# Residue-by-residue changes to a minibinder for a short-chain dehydrogenase

The target was a short-chain dehydrogenase from Pseudomonadota.

Target sequence: MSGVGEWQALGFLERLRFYVLLKLERGKGTFLVTSATAAMRGNMNQHSHAAAMGARRMLCQSLNAEFSSQGIHVVHIVVDGAVDAPDTFGEDDGSRNVSKKFWETKGMEHDGLLLPEKIADTYYHLAQQHRSSWTHELDMRAFSDAAWWNSSIMLEQNRD

Starting binder: MRVIVLDPTRGDRDVALVAEKDDDGSVSASQVLDDDGTERPIDDSVSPATLRYFADLVDKLRA

Predicted structure:
Amino acid sequence: MSGVGEWQALGFLERLRFYVLLKLERGKGTFLVTSATAAMRGNMNQHSHAAAMGARRMLCQSLNAEFSSQGIHVVHIVVDGAVDAPDTFGEDDGSRNVSKKFWETKGMEHDGLLLPEKIADTYYHLAQQHRSSWTHELDMRAFSDAAWWNSSIMLEQNRD
Amino acid sequence: MRVIVLDPTRGDRDVALVAEKDDDGSVSASQVLDDDGTERPIDDSVSPATLRYFADLVDKLRA
């Protein structure tokens, strides 16, 4: 595990939060903190990523404890899967081709990719919530996704 | 109404996307870099996935 990567990610998040909350003027707002599978489940070859995401989760809890009474809603949102967007399909994919194995398990006919419009539906709902029933944390997964143990899949982009 | 989407991409930076709906119903959208809080036009430092669902969110706010 790279200690430098963990410190940098935590430091940037703390600076961003102080800056966003304080510099955007005191007042109401909804902070939708997008997170990843690694906040909930550490995977092989993702040591620094998992540490950063776990810390982010705890920081969301701390922000809620301190600032919710001032009208600030913080939501930790685990986007727990692949999104239907170019960054899922590889760097040479002007055609948006994906591997046959990926389509057999996560293709559009199985609703195996998280759809941006549906993610946005959830984000919009969170932003409209009445303060008596604010969501603190949720995890979005495609209905046809494998069990939350995806141990046979390595995410190369998050390797230390 | 102010909605701030924090999208921590891999790497050394977090990016905040800010959507604000004013009392007259107009919606503005901008990007804030994690170092100084300066609002800027949204550029390609934001992942394609985040851009897509943020754009859809802005459209819903405008509706």

Every structure and binding effect described here was computed, not measured.

## Design 1: I4L+R52A

In terms of predicted binding, I4L+R52A made the binder superior to the starting design and became the working design. On the binder's first strand, Leu4 kept the backbone hydrogen bonds to target Thr30 and Leu32 and the packing on Phe31, while trading Leu24 for Tyr19. In the binder's helix, Ala52 retained target Pro116 but gave up Ala85 and Pro86. Either replacement could account for the gain.

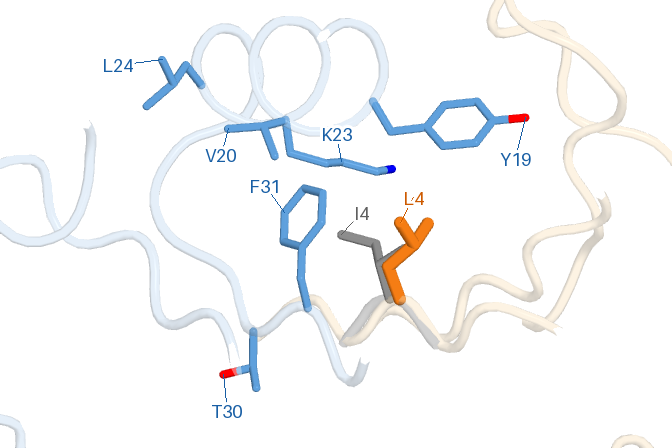
I4L near target Tyr19, Leu24 and Phe31, with the old side chain gray, the new one orange and target residues blue. Only one of the repeated predictions is pictured each time, with dashes for its possible hydrogen bonds; the discussion ignores those that don't recur across predictions.

## Design 2: D14Q+Y53Q

With the working design as the baseline, D14Q+Y53Q lowered predicted affinity. Binder loop residue 14 lay against target Phe12 either way. In the helix, Gln53 still touched target Pro116 and Ile119, but a hydrogen bond replaced the packing on Tyr123. This largely nonpolar patch may prefer an aromatic ring.

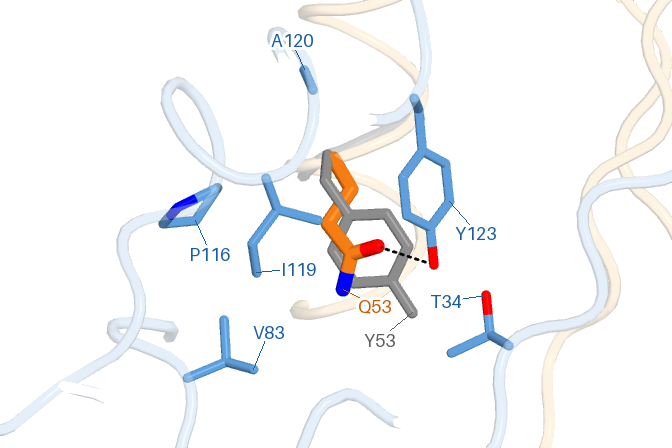
Y53Q beside target Pro116, Ile119 and Tyr123.

## Design 3: D7E

For this binder, D7E was modelled as roughly binding-neutral and was not kept. The first-strand Asp7 had no lasting target contact. Glu7 gained a backbone hydrogen bond with target Arg56, while binder Val32 lost target Tyr19, so the changes may have cancelled.

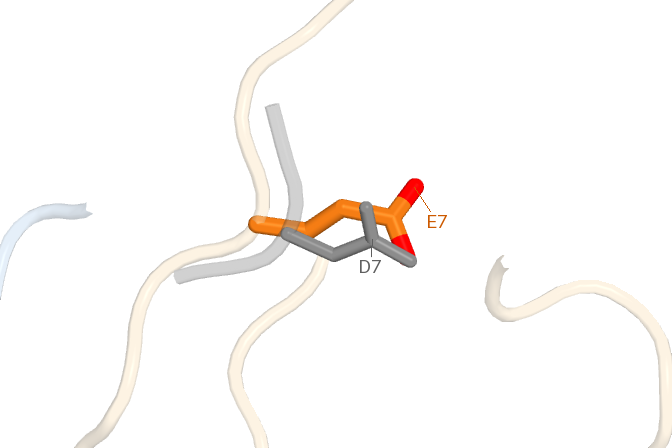
D7E, with no target residue near enough to draw.

## Design 4: L4R+A49V

L4R+A49V was predicted to leave the binder inferior to the working design. Arg4 preserved the strand pairing but lost target Tyr19. In the helix, Val49 added target Ala85 to its Val83 contact but lost a backbone hydrogen bond with Asp87, and binder Pro48 came off target Pro86. Both sites may have contributed.

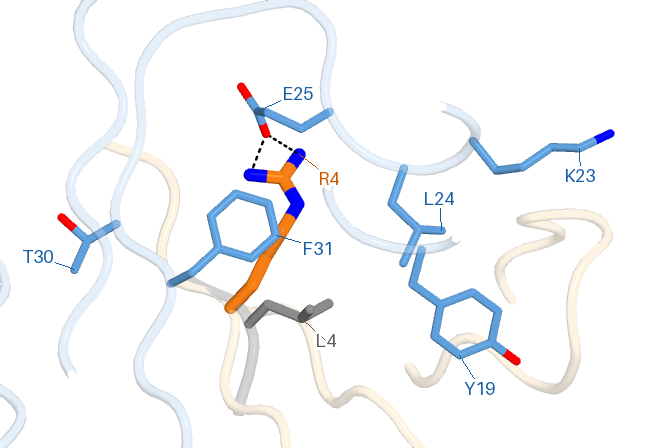
L4R near target Tyr19, Thr30 and Phe31.

## Design 5: P48V+A49L

Against the working design, P48V+A49L sharply lowered computed affinity. These helix residues still touched target Pro86 and Val83, respectively, but both lost Asp87. Proline's rigid ring and alanine's small size may let the helix sit closely against this target loop.

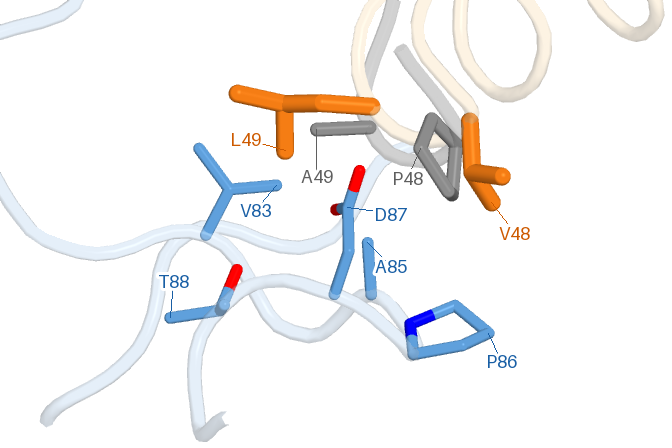
P48V+A49L beside target Val83, Pro86 and Asp87.

## Design 6: Y53K+K60V

Y53K+K60V greatly hindered binding in the prediction. On the binder's helix, Tyr53 had covered target Pro116, Ile119 and Tyr123, while Lys60 had packed on Ala120 and Tyr124 and formed a salt bridge with Asp121. The new complex could not be placed reliably, so its contacts are unknown. Removing an aromatic anchor and a charge pair together was plausibly too costly.

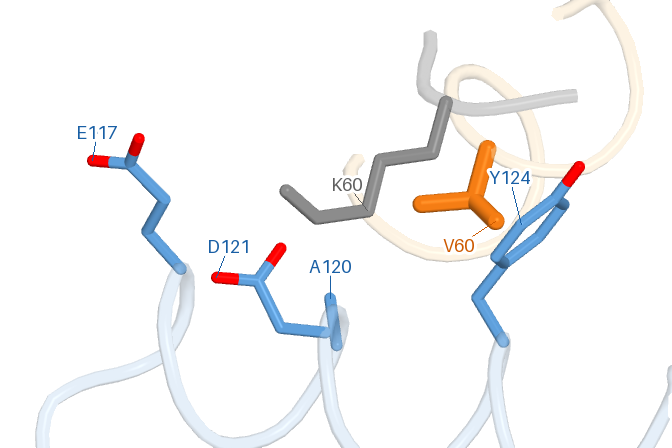
K60V with target Ala120, Asp121 and Tyr124.

## Design 7: L57F+K60G

As a predicted binder, L57F+K60G fell short of the working design. Phe57 kept the helix's contacts with target Tyr123 and Tyr124 and added Ala127. Gly60, however, lost the Asp121 salt bridge and only grazed Tyr124. That loss, along with glycine's tendency to loosen helices, may have outweighed the extra packing.

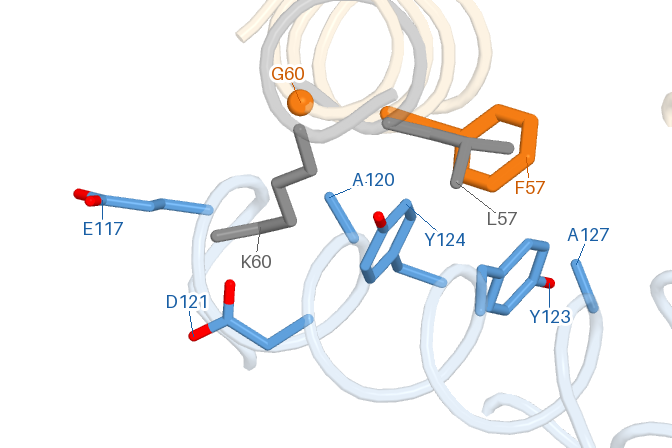
L57F+K60G facing target Asp121, Tyr123, Tyr124 and Ala127.

## Design 8: M1L+P48E

Relative to the working design, M1L+P48E reduced expected affinity. The binder's first residue only brushed target Ala127 and Gln128 either way. Glu48 kept the packing on target Pro86 and Asp87 and added hydrogen bonds, but put its negative charge close to Asp87. Repulsion may have added to the cost of losing proline, and binder Pro8 also left target Thr34.

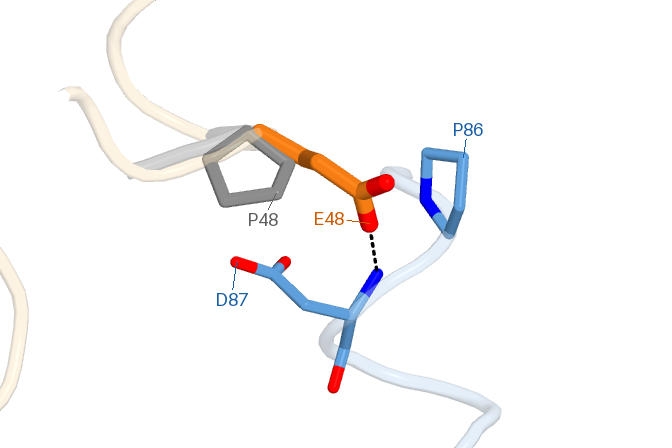
P48E next to target Pro86 and Asp87.

## Design 9: L4K+E39A

For this binder, L4K+E39A was predicted to hinder binding. Like arginine before it, Lys4 held the strand pairing and target Phe31 but lost Tyr19. On the binder's fourth strand, Ala39 gave up a salt bridge with target Lys23. Either loss could explain the decline.

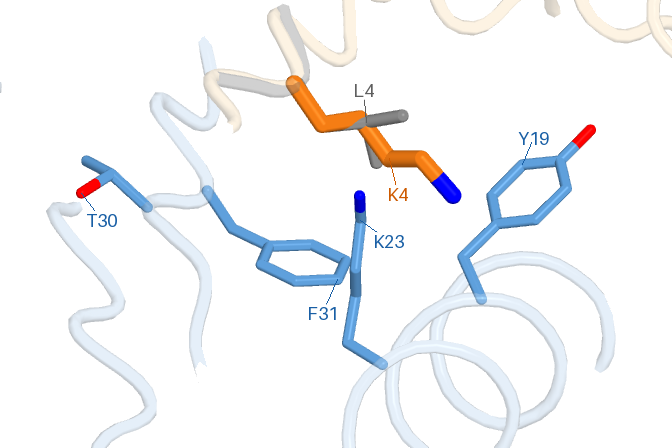
L4K near target Tyr19, Lys23 and Phe31.

## Design 10: D14Y+P48F

In modelled binding, D14Y+P48F was inferior to the working design. Tyr14 added target Leu16 to the loop's Phe12 contact, and Phe48 kept target Pro86 and Asp87, though binder Val32 lost target Tyr19. The contacts give no clear explanation, but every design that replaced Pro48 fared worse.

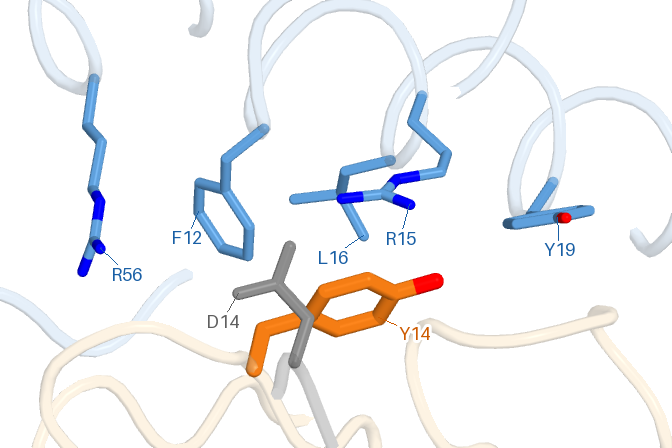
D14Y near target Phe12, Leu16 and Arg56.

## Design 11: D56M+K60W

With the working design as the baseline, D56M+K60W cut predicted affinity substantially. Met56 packed on target Pro116 and Glu117 but lost the hydrogen bond to the Glu117 backbone. Trp60 kept target Tyr124, lost Ala120 and offered Asp121 a hydrogen bond in place of the salt bridge. Bulk was apparently a poor substitute for complementary charge on this helix face.

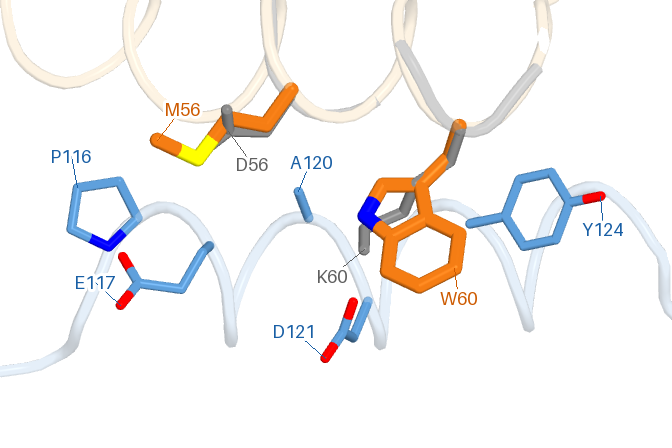
D56M+K60W facing target Pro116, Glu117, Asp121 and Tyr124.

## Design 12: E20K

E20K was essentially binding-neutral in the prediction, and the working design stayed unchanged. On the binder's second strand, Glu20 only skimmed target Lys23, and Lys20 made no persistent contact. The position was probably too peripheral for a charge reversal to matter.

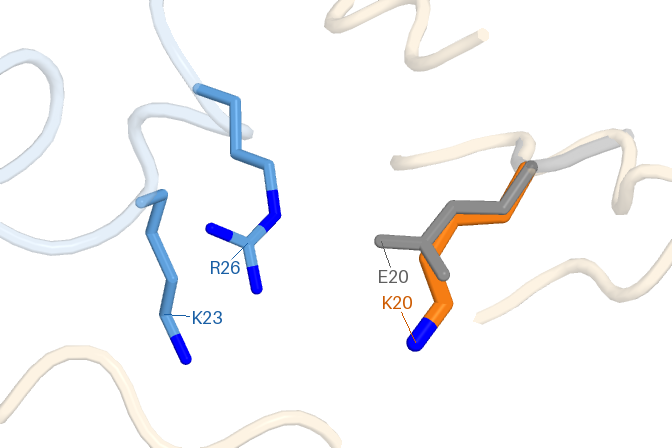
E20K near target Lys23 and Arg26.

## Design 13: G37F+D56S

In terms of computed binding, G37F+D56S surpassed the working design and replaced it. On the fourth strand, Gly37 had hardly reached the target, whereas Phe37 packed on its Phe12, Arg15, Leu16 and Tyr19. Ser56 lost the hydrogen bond to target Glu117 and made only glancing contact. Covering a largely hydrophobic helix face with a ring is the likelier source of the gain, although neither replacement was tried alone.

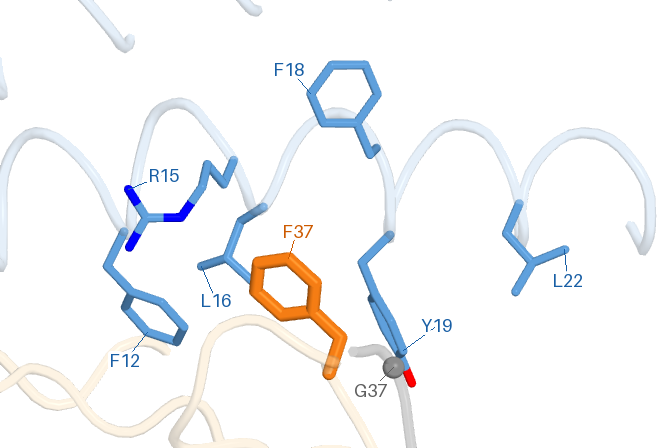
G37F beside target Phe12, Arg15, Leu16 and Tyr19.

## Design 14: V5T+A16G

Compared with the new working design, V5T+A16G lowered predicted affinity. Thr5 kept the first strand's contacts with target Leu32 and Tyr123, but brought a hydroxyl into that nonpolar setting. On the second strand, Gly16 lost alanine's packing on target Phe12 and Leu16. Both changes plausibly weakened hydrophobic contact.

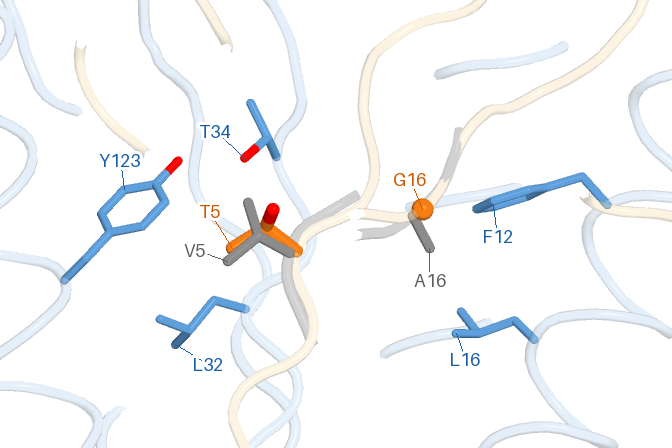
V5T+A16G with target Phe12, Leu16, Leu32 and Tyr123.

## Design 15: D12E

D12E was expected to be about neutral for binding and was not carried forward. In a binder loop, Asp12 just brushed target Gln8, and Glu12 found no stable partner, so little seemed to be at stake.

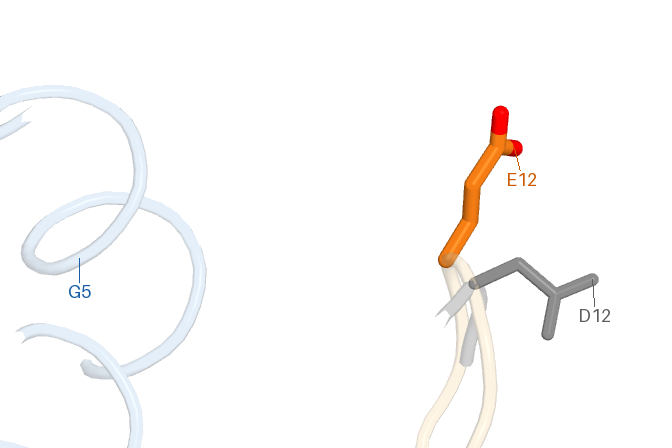
D12E near target Gly5.

## Design 16: D34E

D34E made the binder superior in predicted binding and joined the working design. The loop residue Asp34 had only grazed target Phe12. Glu34 packed on Phe12 and Arg15 and formed a salt bridge with Arg15, probably thanks to its extra methylene. Binder Leu6 also shifted from target Val33 toward Leu13, Leu16 and Phe31.

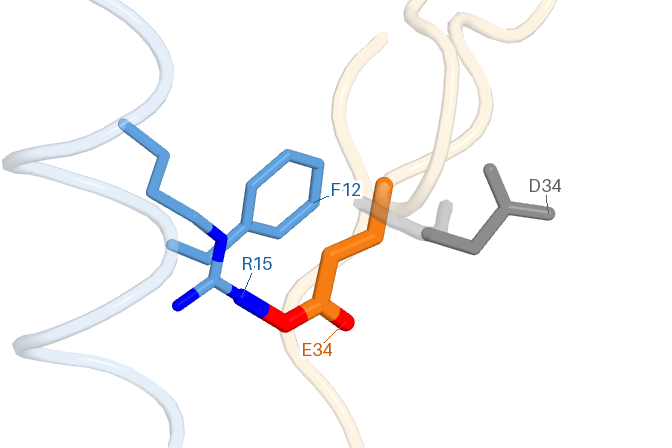
D34E beside target Phe12 and Arg15.

## Design 17: E34N

Against this updated baseline, E34N lowered modelled affinity. Shorter and uncharged, Asn34 lost target Arg15 and scarcely touched Phe12, while binder Leu6 lost target Phe31. Taken with the aspartate result, this suggests that the position benefits from an acid with enough reach.

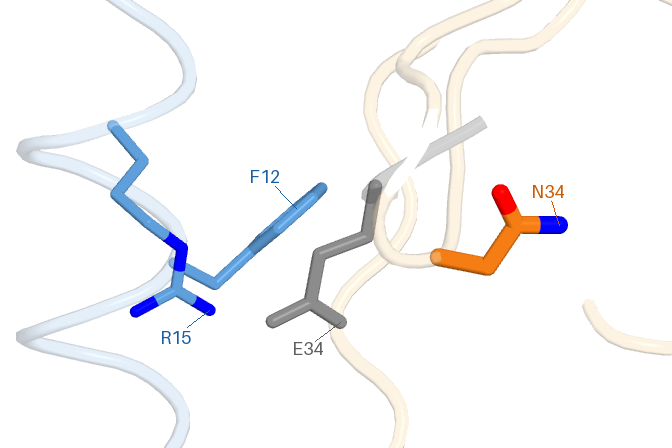
E34N beside target Phe12 and Arg15.

## Design 18: L4Q+L57W

For this binder, L4Q+L57W was predicted to hinder binding severely. Gln4 lost the firm packing on target Tyr19 and Phe31 and the backbone hydrogen bonds to Thr30 and Leu32, and neighboring binder Val5 lost target Leu32. Trp57 kept target Tyr123 and Tyr124 and added Ala120. The loosened strand pairing probably did the damage, though the bulky tryptophan could have helped displace it.

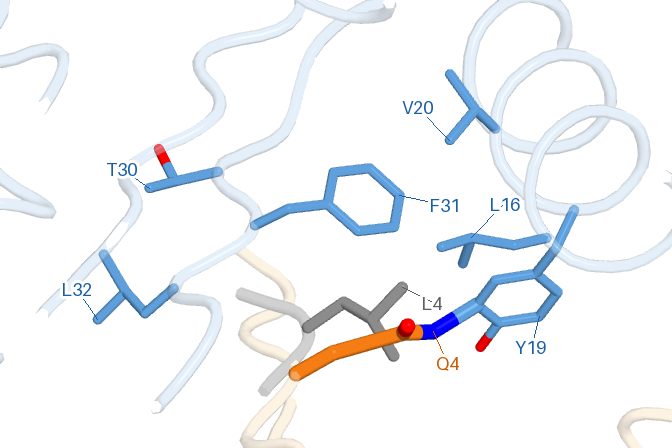
L4Q near target Tyr19, Thr30, Phe31 and Leu32.

## The final binder

The best overall was design 16, carrying I4L+D34E+G37F+R52A+D56S. It was predicted to bind far better than the starting binder, with a confidently modelled interface.

Final sequence: MRVLVLDPTRGDRDVALVAEKDDDGSVSASQVLEDDFTERPIDDSVSPATLAYFASLVDKLRA

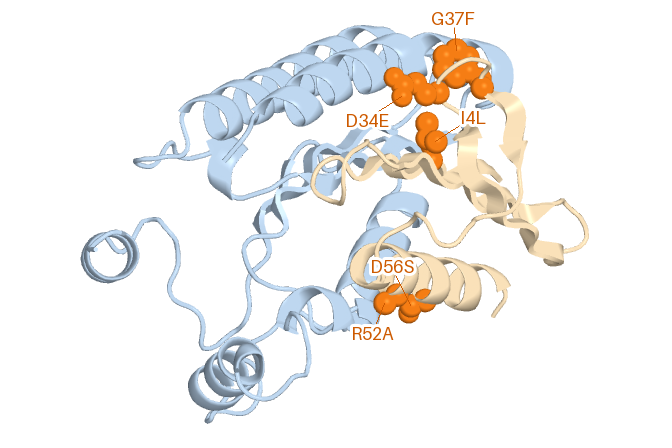
The final complex, with the target pale blue, the binder pale orange and side chains that differ from the start as orange spheres.

## What this target wants from a binder

The predictions favor a binder strand that pairs with target Thr30, Leu32 and Thr34 through the backbone and carries nonpolar side chains, here Leu4, Val5 and Leu6. Designs with Arg, Lys or Gln at position 4, or Thr at position 5, all fared worse, though each included a second replacement.

Against the target helix bearing Phe12, Arg15, Leu16 and Tyr19, they favor hydrophobic cover from binder Phe37 and Ala16, plus a long acidic side chain at position 34. Glu34 paired with target Arg15 and was the only gain isolated to one replacement.

Along the binder's helix, the predictions favor compact Pro48 and Ala49 against the target's Val83 to Asp87 stretch, aromatic Tyr53 and aliphatic Leu57 against target Tyr123 and its neighbors, and positive Lys60 opposite target Asp121. Small residues were acceptable at binder positions 52 and 56, while 7, 12 and 20 tolerated the changes tried.

The modelled results argue against making the pairing strand's nonpolar residues polar, replacing Pro48, placing an acid beside target Asp87 or giving up the Lys60 salt bridge. Added bulk was not enough in itself: it accompanied a predicted gain only at 34 and 37, where the original residue had hardly reached the target.